Biochemist: The target is a DUF5611 family protein from Methanomicrobiales: MEEFEVKRGSTKDLASRIPIELSRHFGCEPEPAGGGFAIAYGAIRRLIATPGPEGKTLRVEIETDPSVDDDAVILDTIRKRNAFLEGATGFSSKERVKRSKKKAGA

The starting nanobody, numbered sequentially along its chain, is: QVQLVESGGGLVQAGGSLRLSCAASGITLRFNVTGWYRQAPGKERELVAGIGPGRSSTYYADSVKGRFTISRDNAKNTVYLQMNSLKPEDTAVYYCAAREPDVPEYHYWGQGTQVTVSS

Folding the sequences together gives this model.
Amino acid sequence: MEEFEVKRGSTKDLASRIPIELSRHFGCEPEPAGGGFAIAYGAIRRLIATPGPEGKTLRVEIETDPSVDDDAVILDTIRKRNAFLEGATGFSSKERVKRSKKKAGA
Amino acid sequence: QVQLVESGGGLVQAGGSLRLSCAASGITLRFNVTGWYRQAPGKERELVAGIGPGRSSTYYADSVKGRFTISRDNAKNTVYLQMNSLKPEDTAVYYCAAREPDVPEYHYWGQGTQVTVSS
Repeated sequence: MEEFEVKRGSTKDLASRIPIELSRHFGCEPEPAGGGFAIAYGAIRRLIATPGPEGKTLRVEIETDPSVDDDAVILDTIRKRNAFLEGATGFSSKERVKRSKKKAGA
Repeated sequence: QVQLVESGGGLVQAGGSLRLSCAASGITLRFNVTGWYRQAPGKERELVAGIGPGRSSTYYADSVKGRFTISRDNAKNTVYLQMNSLKPEDTAVYYCAAREPDVPEYHYWGQGTQVTVSS
């Protein structure tokens, strides 16, 4: 499970925005799952997105579909996941990396 | 919470082989770029091999081409580095790292595993 910081000003409505952002970016109807919403798309068998405490984080769990090995499908799936993450958190991939506290790297 | 855990390091004689493993939790390596970095004492950390989300997206530094092979087991969420024909200059701490495909900076890092190649 990955956990992403949510931009100030977007925290209070995160729970209602999750299904909207999932539908917008993946183009399929999300289903309720464990306090959040789930979708299946492309190389994702199941993605579950859940608000963390007070909507300050977005929690995402992904199960991949091992039967999908088409690079175009895989890359499209990743692009949509990143668009969803940006829509829900308010942060681009670059901004999310900057906010992540990990060992020094690249 | 995201973790990358390296294993498989150790002491080996020159010409020998080792297989490093990077087991991930809390992140889907199939959707990320995974790299093996190494750092010898007093030297800069260098990227020696990388594997992207696509089936054929691999990278090797010139110093390891033909000797090292990177691979991924998607079912185990694990990346491997097969190191053959090892040389004393391969002695280093080896780190597994991961990044988003559209971001050049690695932001998840393992703790490292020591590889020592004796002559």

Structural biologist: All the structures and binding effects here are predicted by computation, not measured at the bench.

Biochemist: What does F31Y do in the binder's CDR1?

Structural biologist: It is predicted to destabilize the complex greatly. F31 sits against the target's A43, I44, I62, T64 and I78, while tyrosine yields no reliable binding arrangement. This largely hydrophobic pocket probably cannot accommodate the added hydroxyl.

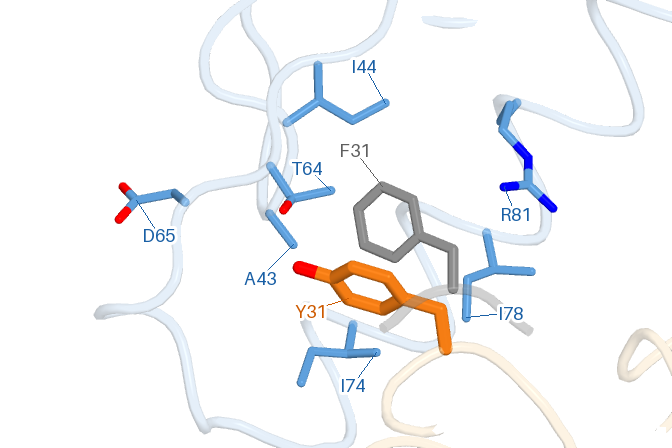
F31Y near target A43, I44 and I78, with the old side chain gray, the new one orange and target residues blue. Dashes in these pictures mark polar contacts in a single prediction; the text follows the consensus of the predictions, so the two can differ.

Biochemist: What about F31G with P53K in CDR2 and Y106R in CDR3?

Structural biologist: Strong destabilization is predicted, with no dependable placement. Glycine removes the pocket-filling ring, and lysine puts a charge where P53 touches the target's I78. Y106 has no consistent contact to lose. Their effects cannot be separated.

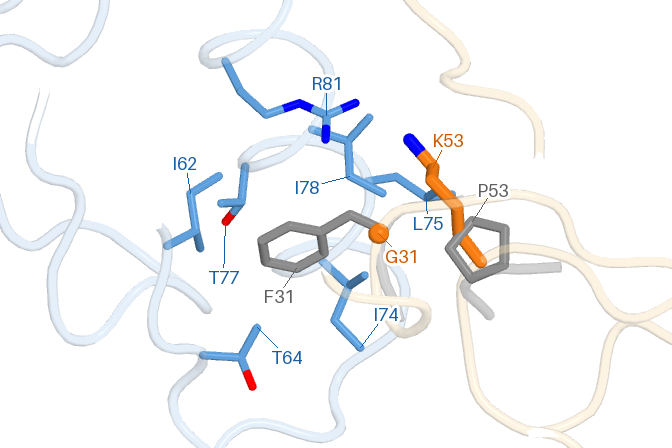
F31G and P53K overlaid on the earlier pose, near target I62, T64 and I78.

Biochemist: And G26R in CDR1, with F31H and P53E?

Structural biologist: This candidate is predicted to be far less stable, and its position is uncertain. G26 normally makes a backbone hydrogen bond with the target's E2, and the other two mutations bring polar groups to hydrophobic contacts. Any could contribute.

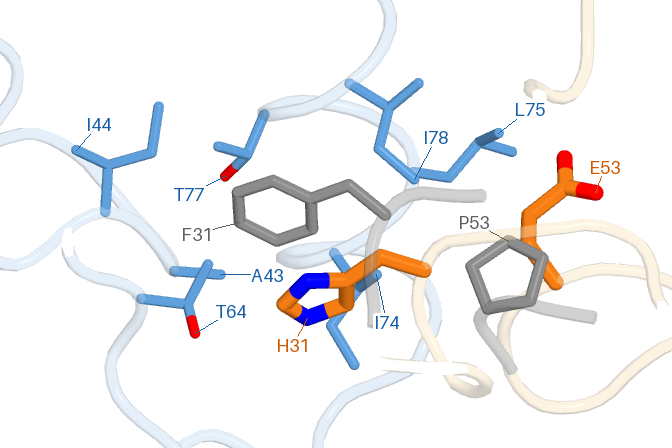
F31H and P53E near target A43, I44 and I78.

Biochemist: How do T28I in CDR1 and G52S in CDR2 fare?

Structural biologist: Predicted stability is essentially unchanged, so the starting sequence remains the working design. I28 packs against the target's I62 and T64, which threonine only grazes, but F31 loses I62, perhaps offsetting that gain. Position 52 makes no lasting contact either way.

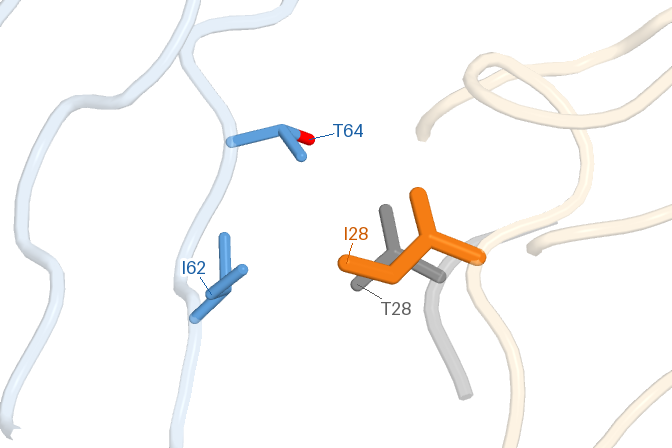
T28I beside target I62 and T64.

Biochemist: Suppose G52S comes with S56R in CDR2 and P101F in CDR3?

Structural biologist: Together they are predicted to stabilize the complex, and become the working design. Proline merely brushes the target's I78, whereas F101 covers its L75 and I78, and the binder's D102 gains a hydrogen bond to target N82. Neither S52 nor R56 holds a contact, so hydrophobic burial at 101 is a plausible, unproven cause.

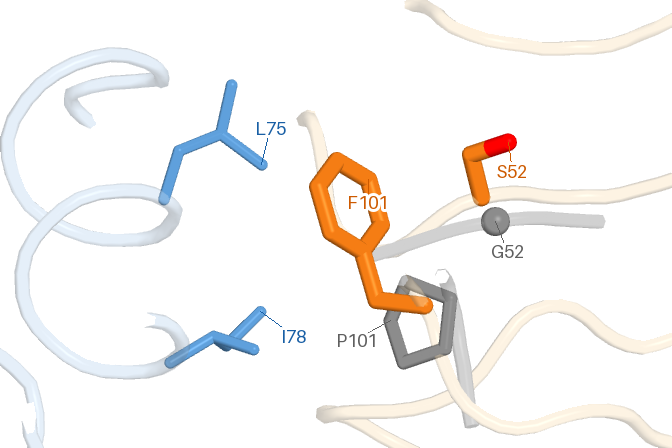
P101F and G52S, with target L75 and I78.

Biochemist: What happens with L29F in CDR1?

Structural biologist: The prediction is a less stable complex. Neither side chain consistently touches the target, so the contacts don't explain it.

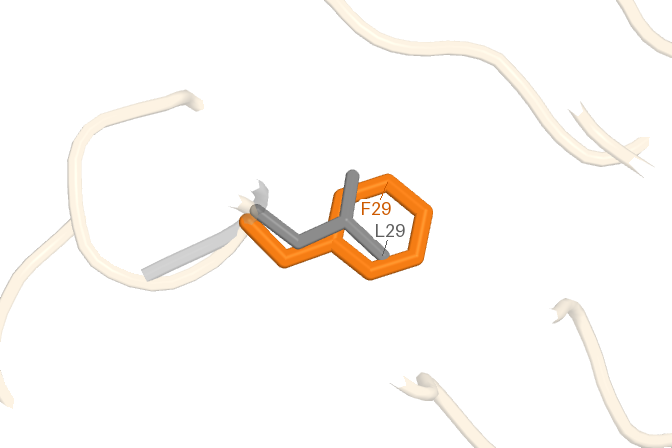
L29F, with no target residue close enough to draw.

Biochemist: And T28N with D102G and Y108W in CDR3?

Structural biologist: They are predicted to destabilize it severely, leaving no credible pose. T28 and Y108 only skim the target's T64 and S100, respectively, but glycine removes D102's hydrogen bonds to target N82 and S93. That loss may matter, though it isn't isolated.

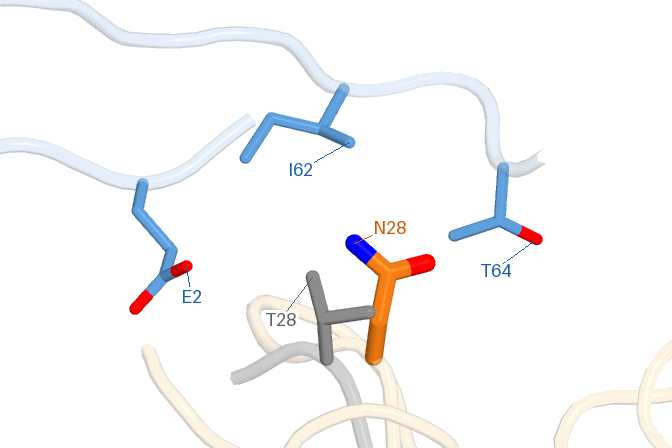
T28N near target E2, I62 and T64.

Biochemist: What does F31V do?

Structural biologist: It brings a large predicted loss of stability and no trustworthy pose. Valine is hydrophobic but probably too short to span the target's pocket from A43 to I78, suggesting that shape matters too.

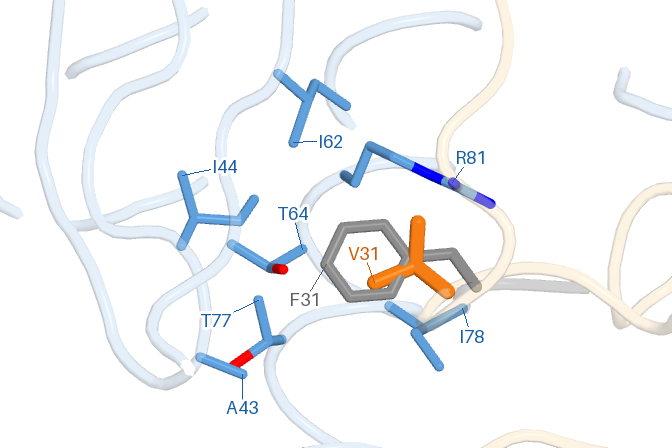
F31V near target A43, I44, I62 and I78.

Biochemist: How about D102Y?

Structural biologist: It is predicted to destabilize the complex sharply, and the binder has no clear placement. Aspartate hydrogen-bonds to the target's N82 and S93; a bulky ring may fit neither that polar site nor the loop's shape.

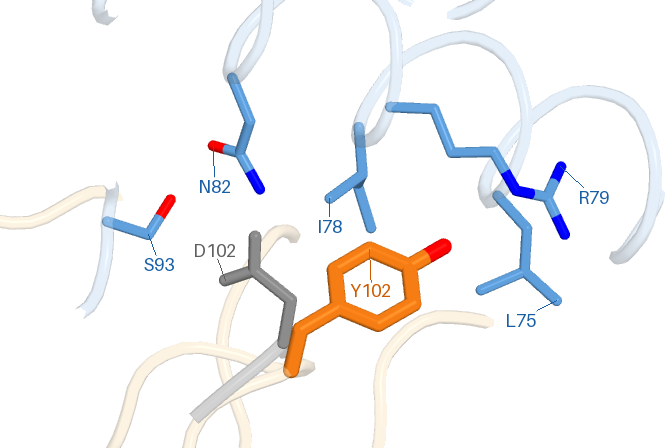
D102Y near target N82 and S93.

Biochemist: And F101M?

Structural biologist: Methionine is predicted to stabilize the complex and joins the working design. It keeps the target's L75 but gives up I78, and binder D102 loses its bond to target N82. Meanwhile, the binder's Q1 and G26 gain backbone hydrogen bonds with target M1, and T28 packs against target T64. A flexible side chain may let the whole binder settle better.

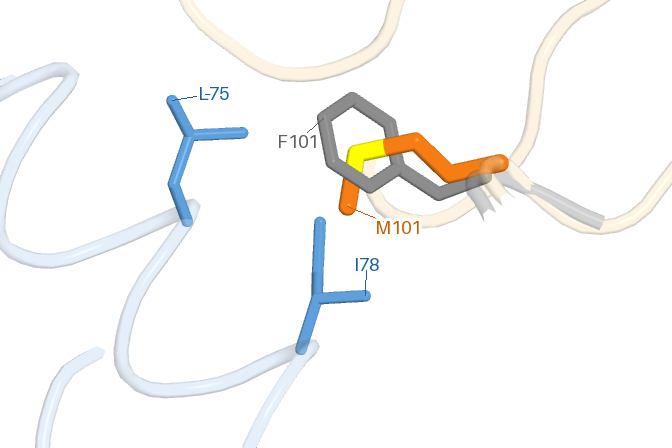
F101M beside target L75 and I78.

Biochemist: What about R30L in CDR1, S57T in CDR2 and V103E in CDR3?

Structural biologist: Predicted stability falls steeply. L30 keeps arginine's packing on the target's T64 and I74 but cannot hydrogen-bond to its D65 and V68 backbone. E103 loses target S93 and sets a charge against hydrophobic V97, while position 57 stays out of contact. The backbone bonds to target M1 also disappear. No single mutation can be blamed.

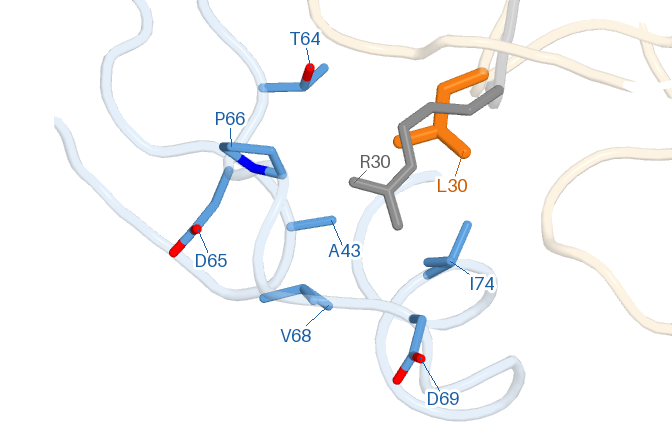
R30L near target T64, D65, V68 and I74.

Biochemist: How does P53Y fare?

Structural biologist: It is predicted to destabilize the complex. Tyrosine reaches the target's I74 and L75 as well as proline's partner I78, but the binder's Q1 loses target M1 and R55 loses its packing on target D71. The larger ring may shift the binder.

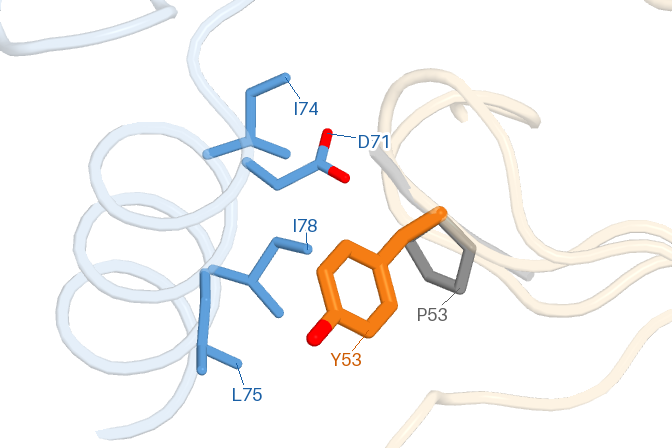
P53Y near target I74, L75 and I78.

Biochemist: And T28I, S57T and M101F together?

Structural biologist: The complex is predicted to lose stability. I28 adds the target's I62, F101 keeps L75, and T57 makes no steady contact. Binder D102 regains target N82, but Q1, G26 and I27 lose contacts with the target's M1 and E2. This largely reverses the earlier trade, consistent with methionine suiting position 101 better.

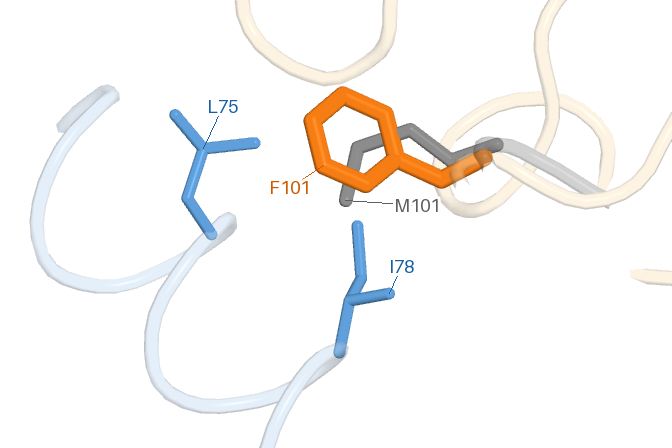
M101F beside target L75 and I78.

Biochemist: What about R30S with M101E and H107R in CDR3?

Structural biologist: Destabilization is predicted. S30 loses arginine's backbone bonds and scarcely reaches the target's T64 and I74, while E101 leaves its L75. R107 trades target V97 for F4, S100 and the E3 backbone, and binder E100 gains a salt bridge to target R96. Those gains apparently don't repay the lost packing.

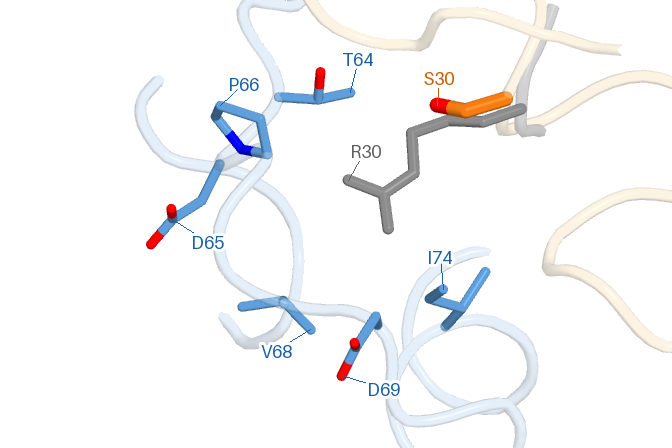
R30S near target T64, D65, V68 and I74.

Biochemist: What does F31Y do in the current working design?

Structural biologist: It is again predicted to destabilize the complex greatly, with no convincing pose. F31's pocket now includes the target's T77, yet still seems to have no place for a hydroxyl.

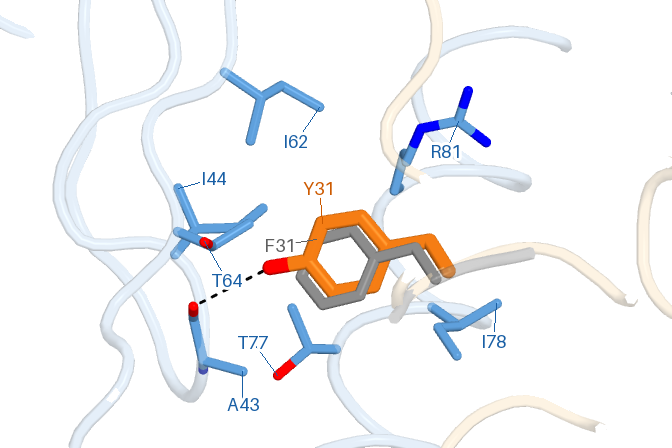
F31Y near target A43, I44, T77 and I78.

Biochemist: And G54F in CDR2 with H107L?

Structural biologist: The pair is predicted to stabilize the complex and enters the working design. Glycine hardly meets the target's D71, whereas F54 lies across its D71, I74 and L75. L107 keeps target V97 and adds S100, and binder E100 engages target S93 and R96. Some contacts go, including R30's bond to the target's D65 backbone. Either hydrophobic mutation could be responsible.

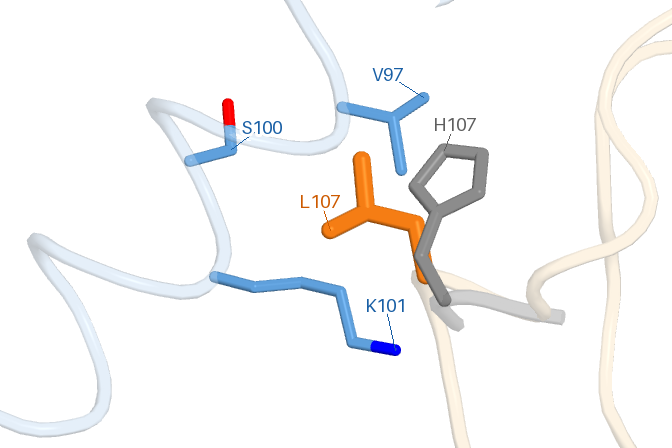
H107L near target V97, S100 and K101.

Biochemist: How about G26N with F54Y?

Structural biologist: A much less stable complex is predicted. N26 bonds to the target's M1 backbone but loses glycine's bond to E2, which binder Y108 also stops hydrogen-bonding. Y54 keeps target D71 and L75 but loses I74. Asparagine may distort the loop, or the hydroxyl may displace the ring.

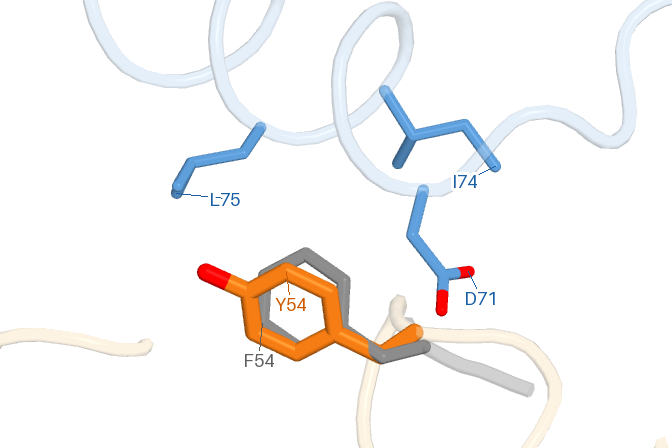
F54Y near target D71, I74 and L75.

Biochemist: What does R30L do alone?

Structural biologist: It is predicted to stabilize the complex, and is carried forward. Arginine now only packs on the target's I74, so there are no backbone bonds to sacrifice, and leucine covers both I74 and T64. Binder I27 regains target E2 and E100 bridges to target R81, although G26 loses E2 and L107 loses V97. The earlier result with R30L may therefore reflect its companion mutations or the different background.

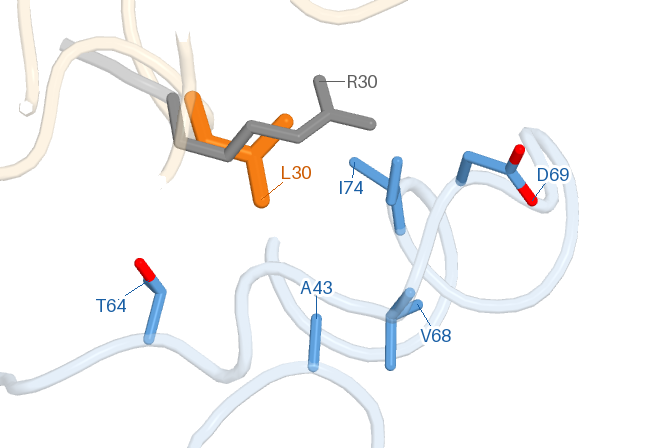
R30L near target T64 and I74.

Biochemist: And R55G in CDR2 with V103E?

Structural biologist: They are predicted to destabilize the complex heavily, leaving its arrangement unresolved. Glycine removes R55's salt bridge to the target's D69, and glutamate replaces a valine nestled against its S93, K94 and V97. Both candidates containing V103E fare very poorly, but neither isolates it.

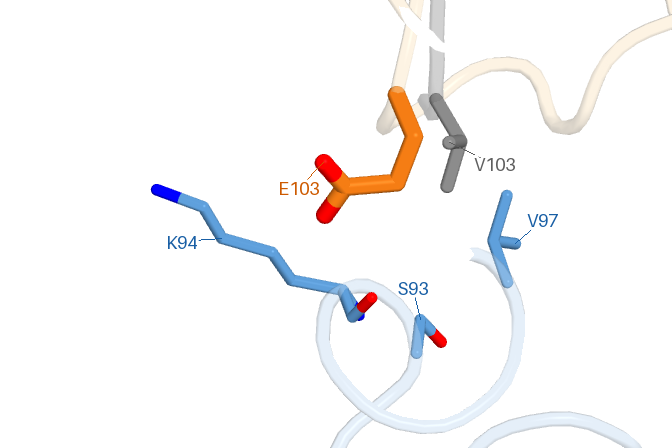
V103E near target S93, K94 and V97.

Biochemist: Which design comes out best overall?

Structural biologist: The one carrying R30L, G52S, G54F, S56R, P101M and H107L is predicted to form a far more stable complex than the start, with a confidently modelled interface: QVQLVESGGGLVQAGGSLRLSCAASGITLLFNVTGWYRQAPGKERELVAGISPFRRSTYYADSVKGRFTISRDNAKNTVYLQMNSLKPEDTAVYYCAAREMDVPEYLYWGQGTQVTVSS

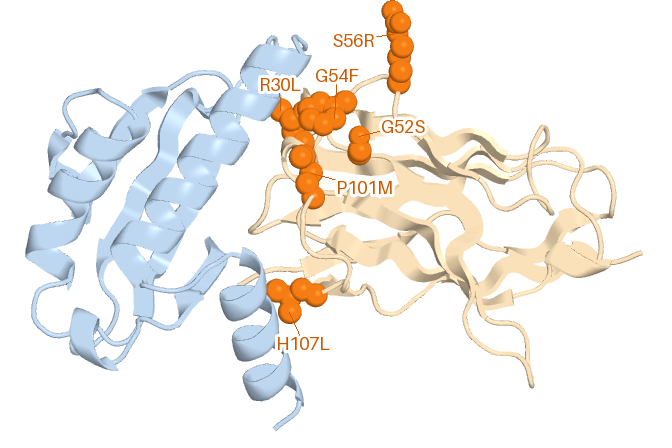
The final complex, with the target pale blue, the binder pale orange and mutated side chains as orange spheres.

Biochemist: So what does this target want from a binder?

Structural biologist: The predictions favor phenylalanine at binder position 31, filling the pocket around the target's A43, I44, I62 and I78. They favor hydrophobic neighbors along the target's I74, L75 and I78: leucine at 30, compact proline at 53, phenylalanine at 54 and flexible methionine at 101. The binder's V103 and L107 cover the target helix running from S93 to K101.

Polar contacts complete the modelled interface: binder R55 pairs with target D69, binder E100 with target R81 and R96, and binder Q1, G26 and Y108 hold the target's M1 and E2.

The predictions argue against replacing F31 or putting bulky rings at 29, 53 or 102, even though D102 has no steady contact in the final model. Less certainly, they discourage charges at 53, 101 and 103, and replacing G26. Extra local packing tends not to pay when contacts with the target's N-terminus are lost.